Designing a minibinder against a DinB-like protein

A phenylalanine stands on one helix of the target, with a leucine beside it and another phenylalanine a turn along. This greasy patch belongs to a DinB-like domain-containing protein from Mucilaginibacter, and the binder designed against it has 64 residues and three helices. Every structure and binding outcome described here comes from a prediction model, and none has been measured.

Target sequence: MQLYNSLSAQLLSQHETIAFLISGVDEERLLKSPAPAKWNVHDNIAHLALYQPVFIKRINEILSADSPSFGRYNSDNDPEFETWRKLSIDILLAQIATGRQEIIKLMTSLSEAELSRVGIHPKYGNLTVLKWAEFFVLHEAHHLFTIFQLVNNVEA

Starting binder: SKEEEARTKLSRLNTEFIATLRKGSSEAVYERLEELEKQMGVKFSILFLGKPSNISFAKLVENA

The two are predicted to dock like this:
Amino acid sequence: MQLYNSLSAQLLSQHETIAFLISGVDEERLLKSPAPAKWNVHDNIAHLALYQPVFIKRINEILSADSPSFGRYNSDNDPEFETWRKLSIDILLAQIATGRQEIIKLMTSLSEAELSRVGIHPKYGNLTVLKWAEFFVLHEAHHLFTIFQLVNNVEA
Amino acid sequence: SKEEEARTKLSRLNTEFIATLRKGSSEAVYERLEELEKQMGVKFSILFLGKPSNISFAKLVENA
Repeated sequence: MQLYNSLSAQLLSQHETIAFLISGVDEERLLKSPAPAKWNVHDNIAHLALYQPVFIKRINEILSADSPSFGRYNSDNDPEFETWRKLSIDILLAQIATGRQEIIKLMTSLSEAELSRVGIHPKYGNLTVLKWAEFFVLHEAHHLFTIFQLVNNVEA
Repeated sequence: SKEEEARTKLSRLNTEFIATLRKGSSEAVYERLEELEKQMGVKFSILFLGKPSNISFAKLVENA
């Protein structure tokens, strides 16, 4: 892999943390909202699953265009989110694993020049492809922490 | 560069953070997170509880 070791390792295995966090947690707990209009554990997992194709599409656009500019992504505004949040946990985890393999294949195929290509994030400005991948794993870590807190009845 | 070093440091912090989330009881997780926070001079609640759109590499660098 051309990515540095910790980033590479996070891409390979960080998503597997979901299964650890929800192991032995009954369905009622996964679907319980902490407050009206707040995502439950299941919603957070569905969001992570849906975000992977968004990331792939953004990387491919950066590779095919000169410094493309992106809009903000928000699952609450994505009609696909209603479809994905109705899928079983087993299906969502399988989708996450499949999308992750696509991300790993994509990222490990990139040259140094491709990793340096820029996409413009609506909030963070000019990000190289490498920085987009770093953001991807940190965004996932945010949701993994949220899942941990929901499972353990600790406010996020 | 300084920015690259800060991003790499944050990546290592994320590795330790995620490994900690996988440990035993919630009490063990919070105890270990507290130890890591003292050792590394960070607050994981500040680092990771913002919405993804609010995370900034520049801001994370300043705080790391």

The starting design lays its first helix across the site, from the target's Lys131 to the patch around Phe145, while its second helix reaches Leu138, His142 and Phe148. Each variant makes one edit to the current lead, initially this design, and is ranked against it.

1. What happens when R22E reverses a charge late in the binder's first helix? The variant ranks far worse. The binder's Arg22 hydrogen-bonds to the target's Thr17 and to the backbone of Ser13, and lies against Thr17 and Phe20. With glutamate, the model finds no trustworthy placement for the binder. The shorter acid probably cannot supply arginine's reach or its hydrogen-bond donors.

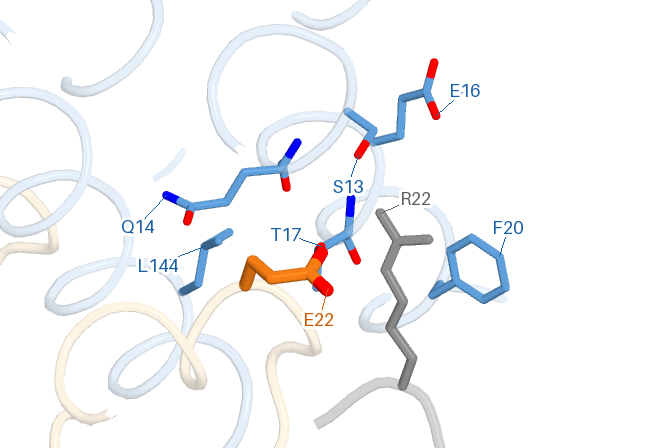
R22E near the target's Ser13, Thr17 and Phe20, with the old side chain gray, the new one orange and target residues blue. Here and below, any dashes link polar atoms that lie close in one sampled model; some don't hold up in repeat predictions, and the text doesn't count them.

2. How does a bigger hydrophobic side chain fare next door, in L21W? It ranks far worse. The binder's Leu21 nestles among the target's Leu144, Phe145 and Phe148, and the tryptophan variant has no reliable pose. A likely reading is that leucine already fills this space, leaving little room for a rigid double ring.

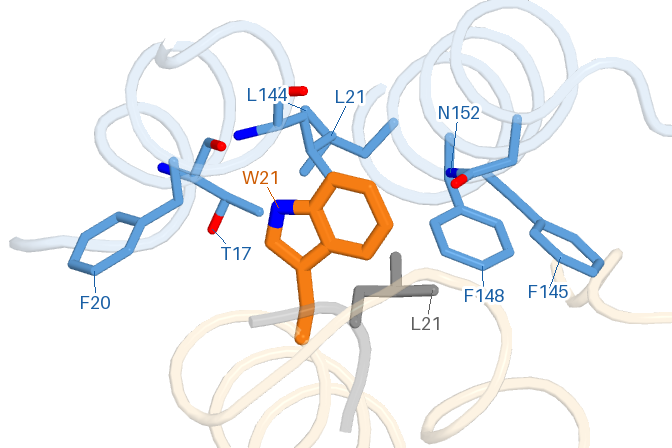
L21W beside the target's Leu144, Phe145 and Phe148.

3. And if L21K puts a slim, charged side chain there? This too ranks far worse, and the binding mode is again uncertain. Lysine would bring a charge into the nonpolar cluster that leucine occupies. Taken with tryptophan, it suggests that the position needs both a hydrophobic character and a modest size.

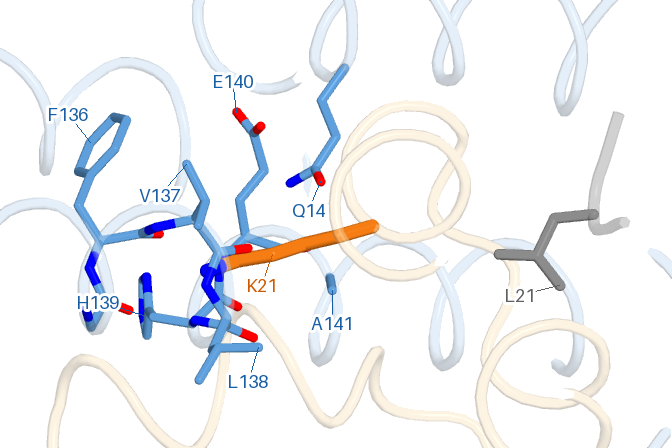
L21K shown with the target's Gln14 and residues Phe135 to Ala141.

4. What does lysine do one turn earlier, in F17K? The ranking is far worse. The binder's Phe17 rests against the target's Phe145, and without it the model cannot settle on a complex. Lysine presumably gives up the broad contact between aromatic side chains, and its charge is poorly suited to this surface.

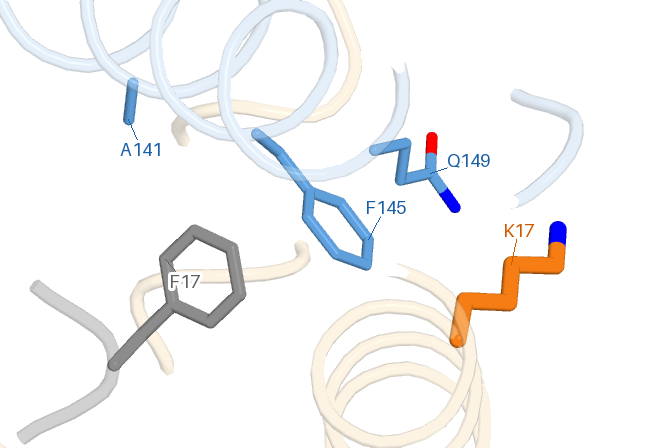
F17K near the target's Ala141, Phe145 and Gln149.

5. Does it matter if F57A trims a ring from the third helix? The variant ranks about the same. The binder's Phe57 only grazes the target's Leu138, alanine makes no lasting contact, and the binder shifts position. Such a marginal contact seems to contribute little in this design, so Phe57 stays without being shown to be necessary.

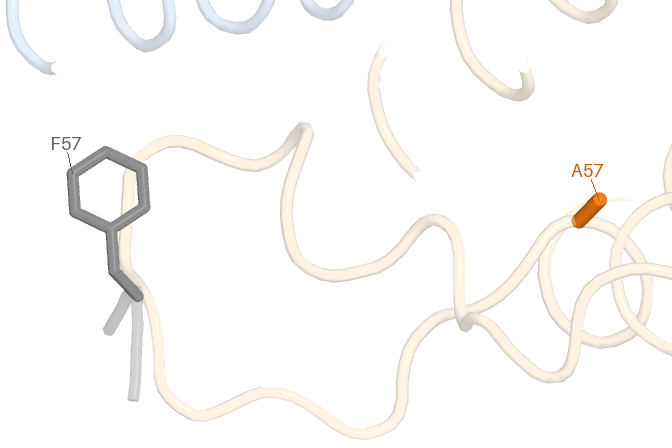
F57A, with no target residue near enough to draw.

6. Where does F17M land, with a flexible nonpolar chain in place of a ring? It ranks worse, though the drop is smaller than with lysine. No dependable pose emerges to show whether methionine keeps the contact with the target's Phe145. Hydrophobicity may recover part of what phenylalanine offers, with the flat ring supplying the rest.

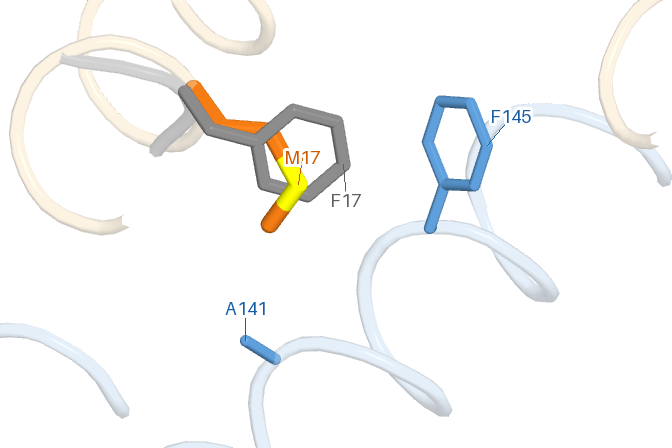
F17M beside the target's Ala141 and Phe145.

7. What comes of the neutral amide in R22Q? The variant ranks worse, by less than the glutamate one, and its placement is uncertain. Glutamine can donate hydrogen bonds, but it is probably too short to span the target's Ser13, Thr17 and Phe20 as arginine does. An unwelcome negative charge therefore seems to be only part of the problem with R22E.

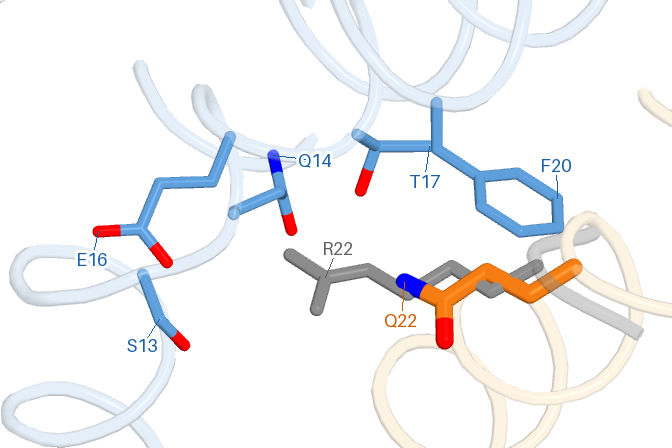
R22Q near the target's Ser13, Thr17 and Phe20.

8. How does the design respond to E3R, at the start of the first helix? It ranks worse. The binder's Glu3 forms a salt bridge with the target's Lys131, whereas the arginine variant cannot be placed with confidence. The edit plausibly turns an attraction into a repulsion at this end of the interface.

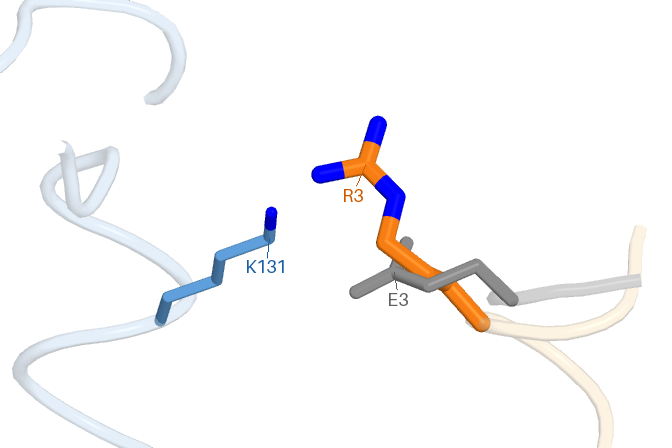
E3R next to the target's Lys131.

9. What follows when R7I swaps a charge for a branched hydrocarbon on the same helix? The two designs rank about level. The binder's Arg7 forms a salt bridge with the target's Glu134 but also sits near the like charge of Lys131. In a shifted pose, isoleucine lies against the target's Tyr124, Glu134, Phe135 and Leu138. The binder's Glu3 loses its salt bridge and Ser11 its hydrogen bond to the target's Ser6, while the binder's Glu4 and Thr8 pick up Lys131. Gains and losses appear to cancel, and Arg7 stays.

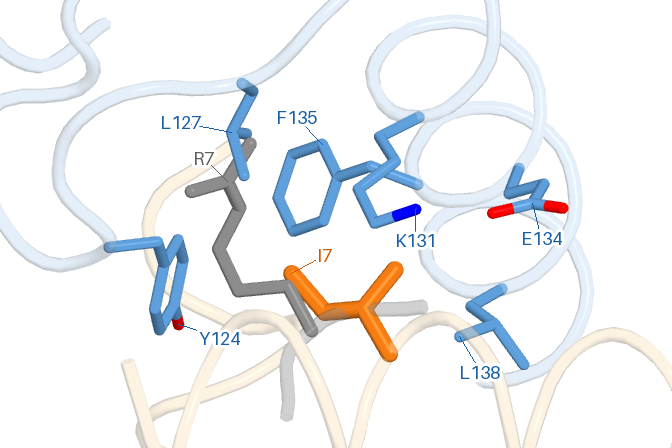
R7I among the target's Tyr124, Lys131, Glu134, Phe135 and Leu138.

10. Does lengthening a loop side chain with N54Q make a difference? The rank hardly moves. Neither amide at this binder position holds a contact with the target. The pose shifts and the binder's Ser11 leaves the target's Tyr4, apparently at little cost. The current lead is still the starting design.

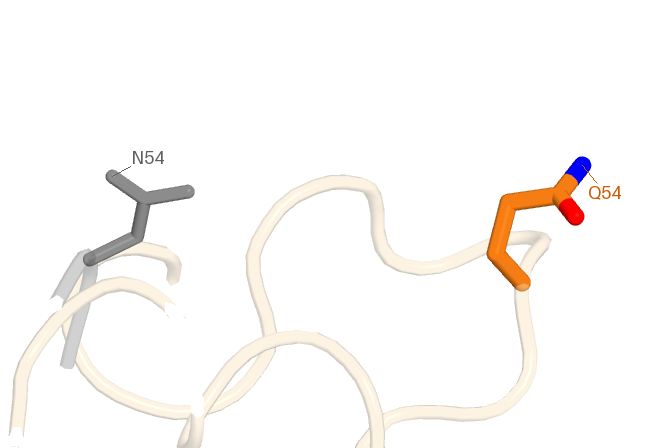
N54Q, with no target residue within drawing range.

11. What is the effect of N14D, which turns an amide into an acid in the middle of the first helix? It ranks far worse. The binder's Asn14 hydrogen-bonds to the target's Gln14 and leans on Leu138, and the aspartate variant yields no credible pose. Since the shape barely changes, the likely causes are the lost hydrogen-bond donor and a charge pressed against a nonpolar neighbour.

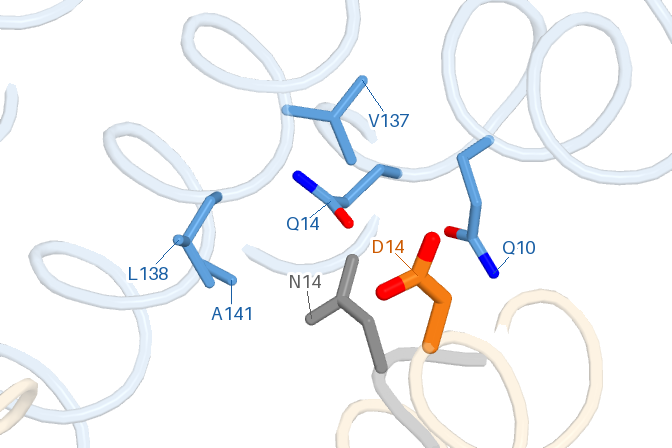
N14D near the target's Gln10, Gln14 and Leu138.

12. How does I18H do, one turn further on? Far worse is how it ranks. The binder's Ile18 fits between two target helices, touching Gln14 and Thr17 on one and Ala141 and Leu144 on the other. With histidine, the model is unsure where the binder sits. A flat, polar ring is probably a poor match for a groove that accommodates a compact aliphatic group.

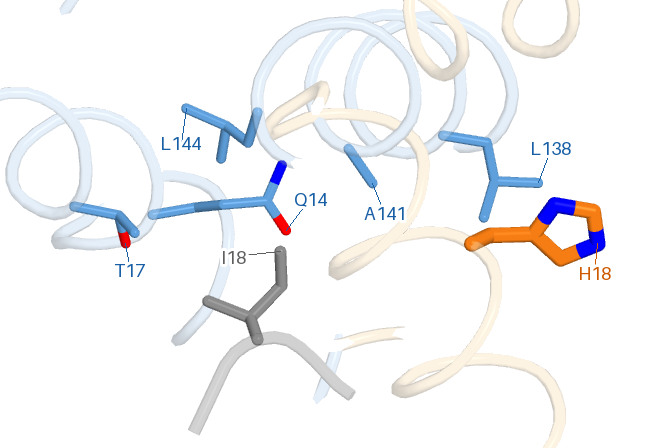
I18H among the target's Gln14, Thr17, Ala141 and Leu144.

13. What does L49K bring to the end of the second helix? The variant ranks far better and becomes the current lead. Neither leucine nor lysine holds a steady contact with the target in this comparison, but the pose shifts. The binder's Phe44 gains the target's Tyr124, and its Val61 gains His142. The binder's Arg7 moves away from the like charge of Lys131 and takes up the contact with the target's Tyr4 that Ser11 loses. The benefit may come from this reseating, though the contacts do not explain why lysine causes it.

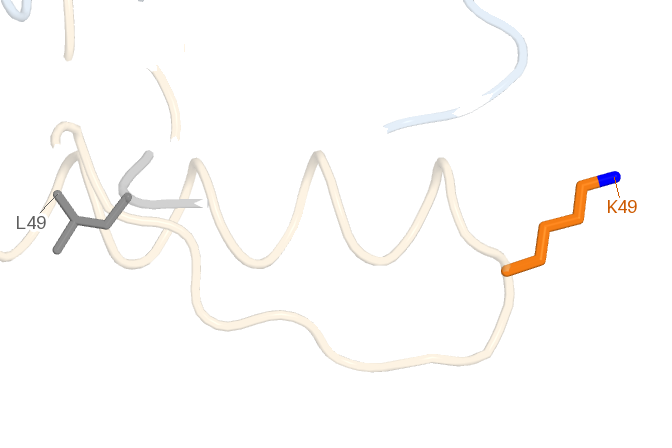
L49K, with no target residue close enough to show.

14. With Lys49 in place, what happens when E34L makes the second helix more hydrophobic? It ranks far better, and the current lead now carries both edits. The binder's Glu34 has no steady partner, whereas leucine reaches the target's Phe145. The binder's Glu37 also meets Phe145, Phe17 adds Ala141 and Phe48 adds Phe135, while Ile18 slips off the target's Thr17. Replacing an acid with a hydrocarbon beside the aromatic patch plausibly lets the helices sit more snugly.

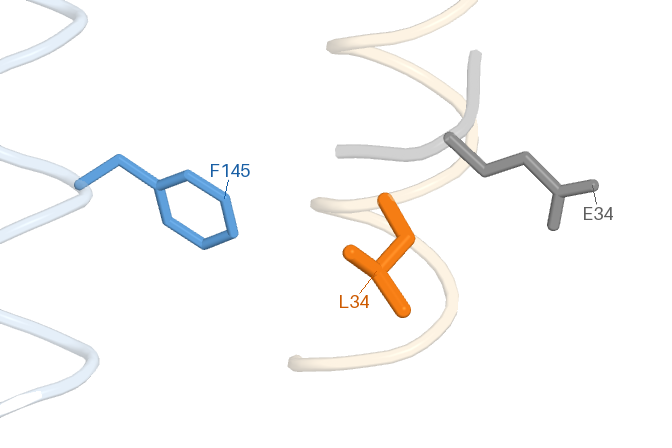
E34L beside the target's Phe145.

15. How does this design take F17I? The variant ranks far worse. The binder's Phe17 now touches both Ala141 and Phe145 of the target, and isoleucine leaves the complex without a convincing pose. Lysine, methionine and isoleucine all fall short here, which suggests that the ring's shape and reach matter beyond hydrophobicity alone.

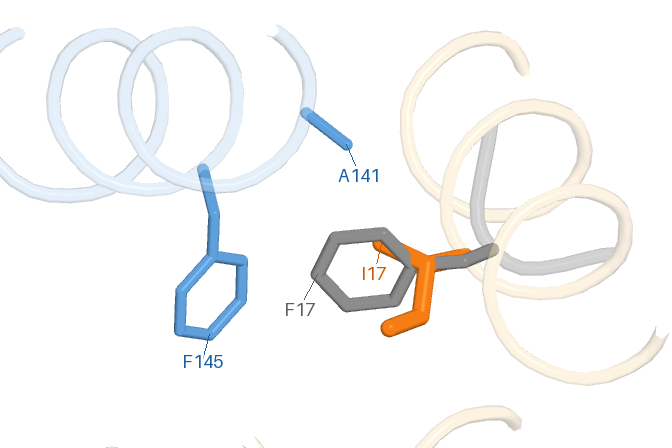
F17I near the target's Ala141 and Phe145.

16. What about another acid-to-leucine edit on the second helix, E37L? It ranks about even with the current lead and is not kept. Leucine touches the target's Phe145, as glutamate does. The binder's Leu34 loses that ring, while Asn14 gains the target's Gln10. The edit seems to redistribute contact without adding useful coverage.

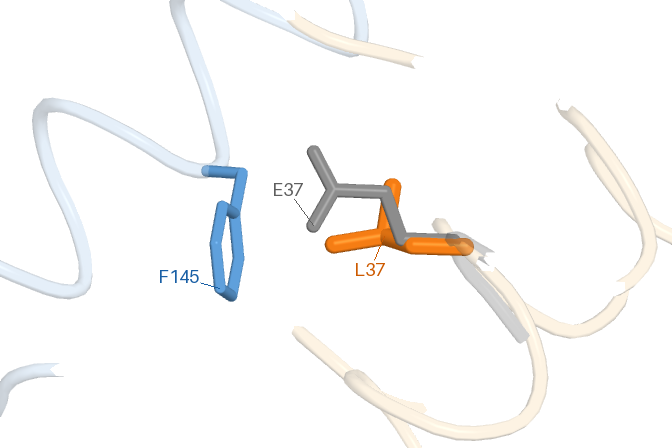
E37L next to the target's Phe145.

17. And the opposite charge at that position, E37K? Again the ranking is essentially unchanged. Lysine also lies against the target's Phe145, with the same loss at the binder's Leu34 and gain at Asn14. Acid, base and hydrocarbon all serve, so the contact probably needs only a stretch of carbon chain. Both variants hold their rank without Leu34 touching Phe145, so that contact alone may not explain the gain from E34L.

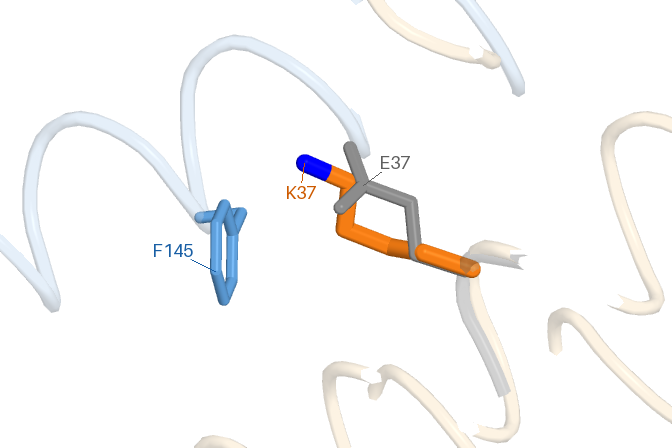
E37K alongside the target's Phe145.

18. What results when S11L enlarges a small polar residue on the first helix? The variant ranks far worse. The binder's Ser11 hydrogen-bonds to the target's Ser6 and Gln10, while leucine lies against Glu134 and Leu138 instead. The binder's Arg7 trades the target's Tyr4 and Glu134 for Tyr124 and Leu138, Glu3 loses its salt bridge to Lys131, and Ile18 regains Thr17. The new nonpolar contacts apparently cannot make up for the disrupted polar network.

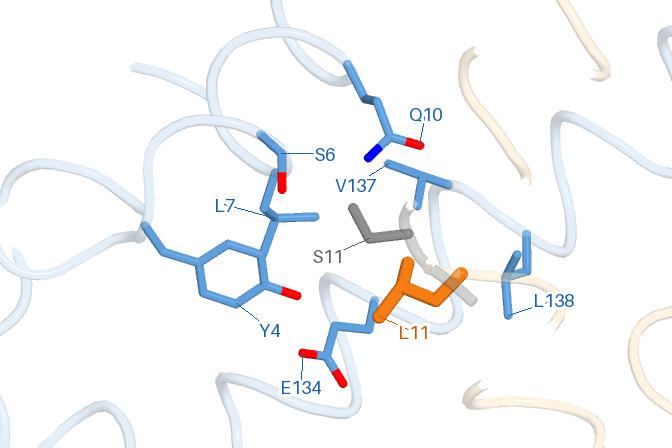
S11L among the target's Ser6, Gln10, Glu134 and Leu138.

19. Does reversing a charge on the third helix with K59E change the standing? It ranks about the same and is not carried forward. Lysine and glutamate both merely brush the target's Lys123, and elsewhere the binder's Tyr30 loses a hydrogen bond to the target's Gln149. Opposite charges might be expected to help, but this pair is probably too loosely associated to matter.

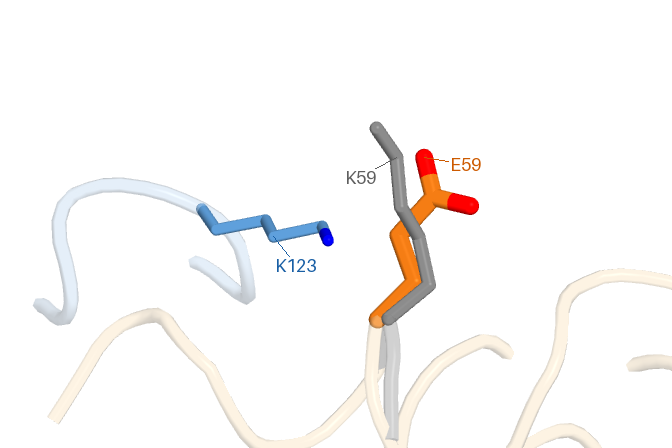
K59E near the target's Lys123.

The best design overall carries L49K and E34L. It ranks far better than the start, and its interface is predicted with confidence.

Final binder: SKEEEARTKLSRLNTEFIATLRKGSSEAVYERLLELEKQMGVKFSILFKGKPSNISFAKLVENA

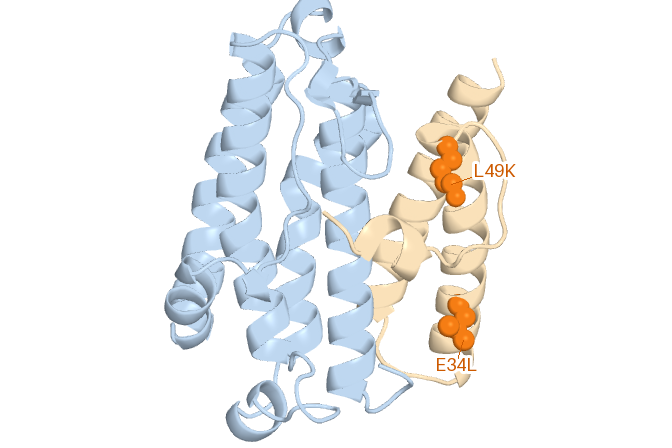
The final complex, with the target pale blue, the binder pale orange and the side chains changed by E34L and L49K as orange spheres.

The predictions favor a closely fitted hydrophobic centre on the target's Ala141, Leu144, Phe145 and Phe148. On the binder, that means an aromatic ring at position 17, a compact aliphatic group at 18, leucine at 21 and leucine in preference to glutamate at 34. They also favor lysine over leucine at 49, for less clear reasons, although Lys49 does touch the target's Tyr124 in the final model. The binder's Phe44, Phe48 and Val61 cover the target's Phe135 in that model, but no variant tests them.

Around the centre, the predictions favor specific polar partners: the binder's Glu3 for the target's Lys131, a small Ser11 for Ser6 and Gln10, a neutral Asn14 for Gln14, and a long Arg22 for Ser13, Thr17 and Phe20. Binder positions 7, 37, 54, 57 and 59 tolerate the edits tried. The changes to avoid, by these predictions, are a charge at 14, 17 or 21, a polar ring at 18, extra bulk at 11 or 21, a positive charge at 3, and loss of the ring at 17 or the arginine at 22.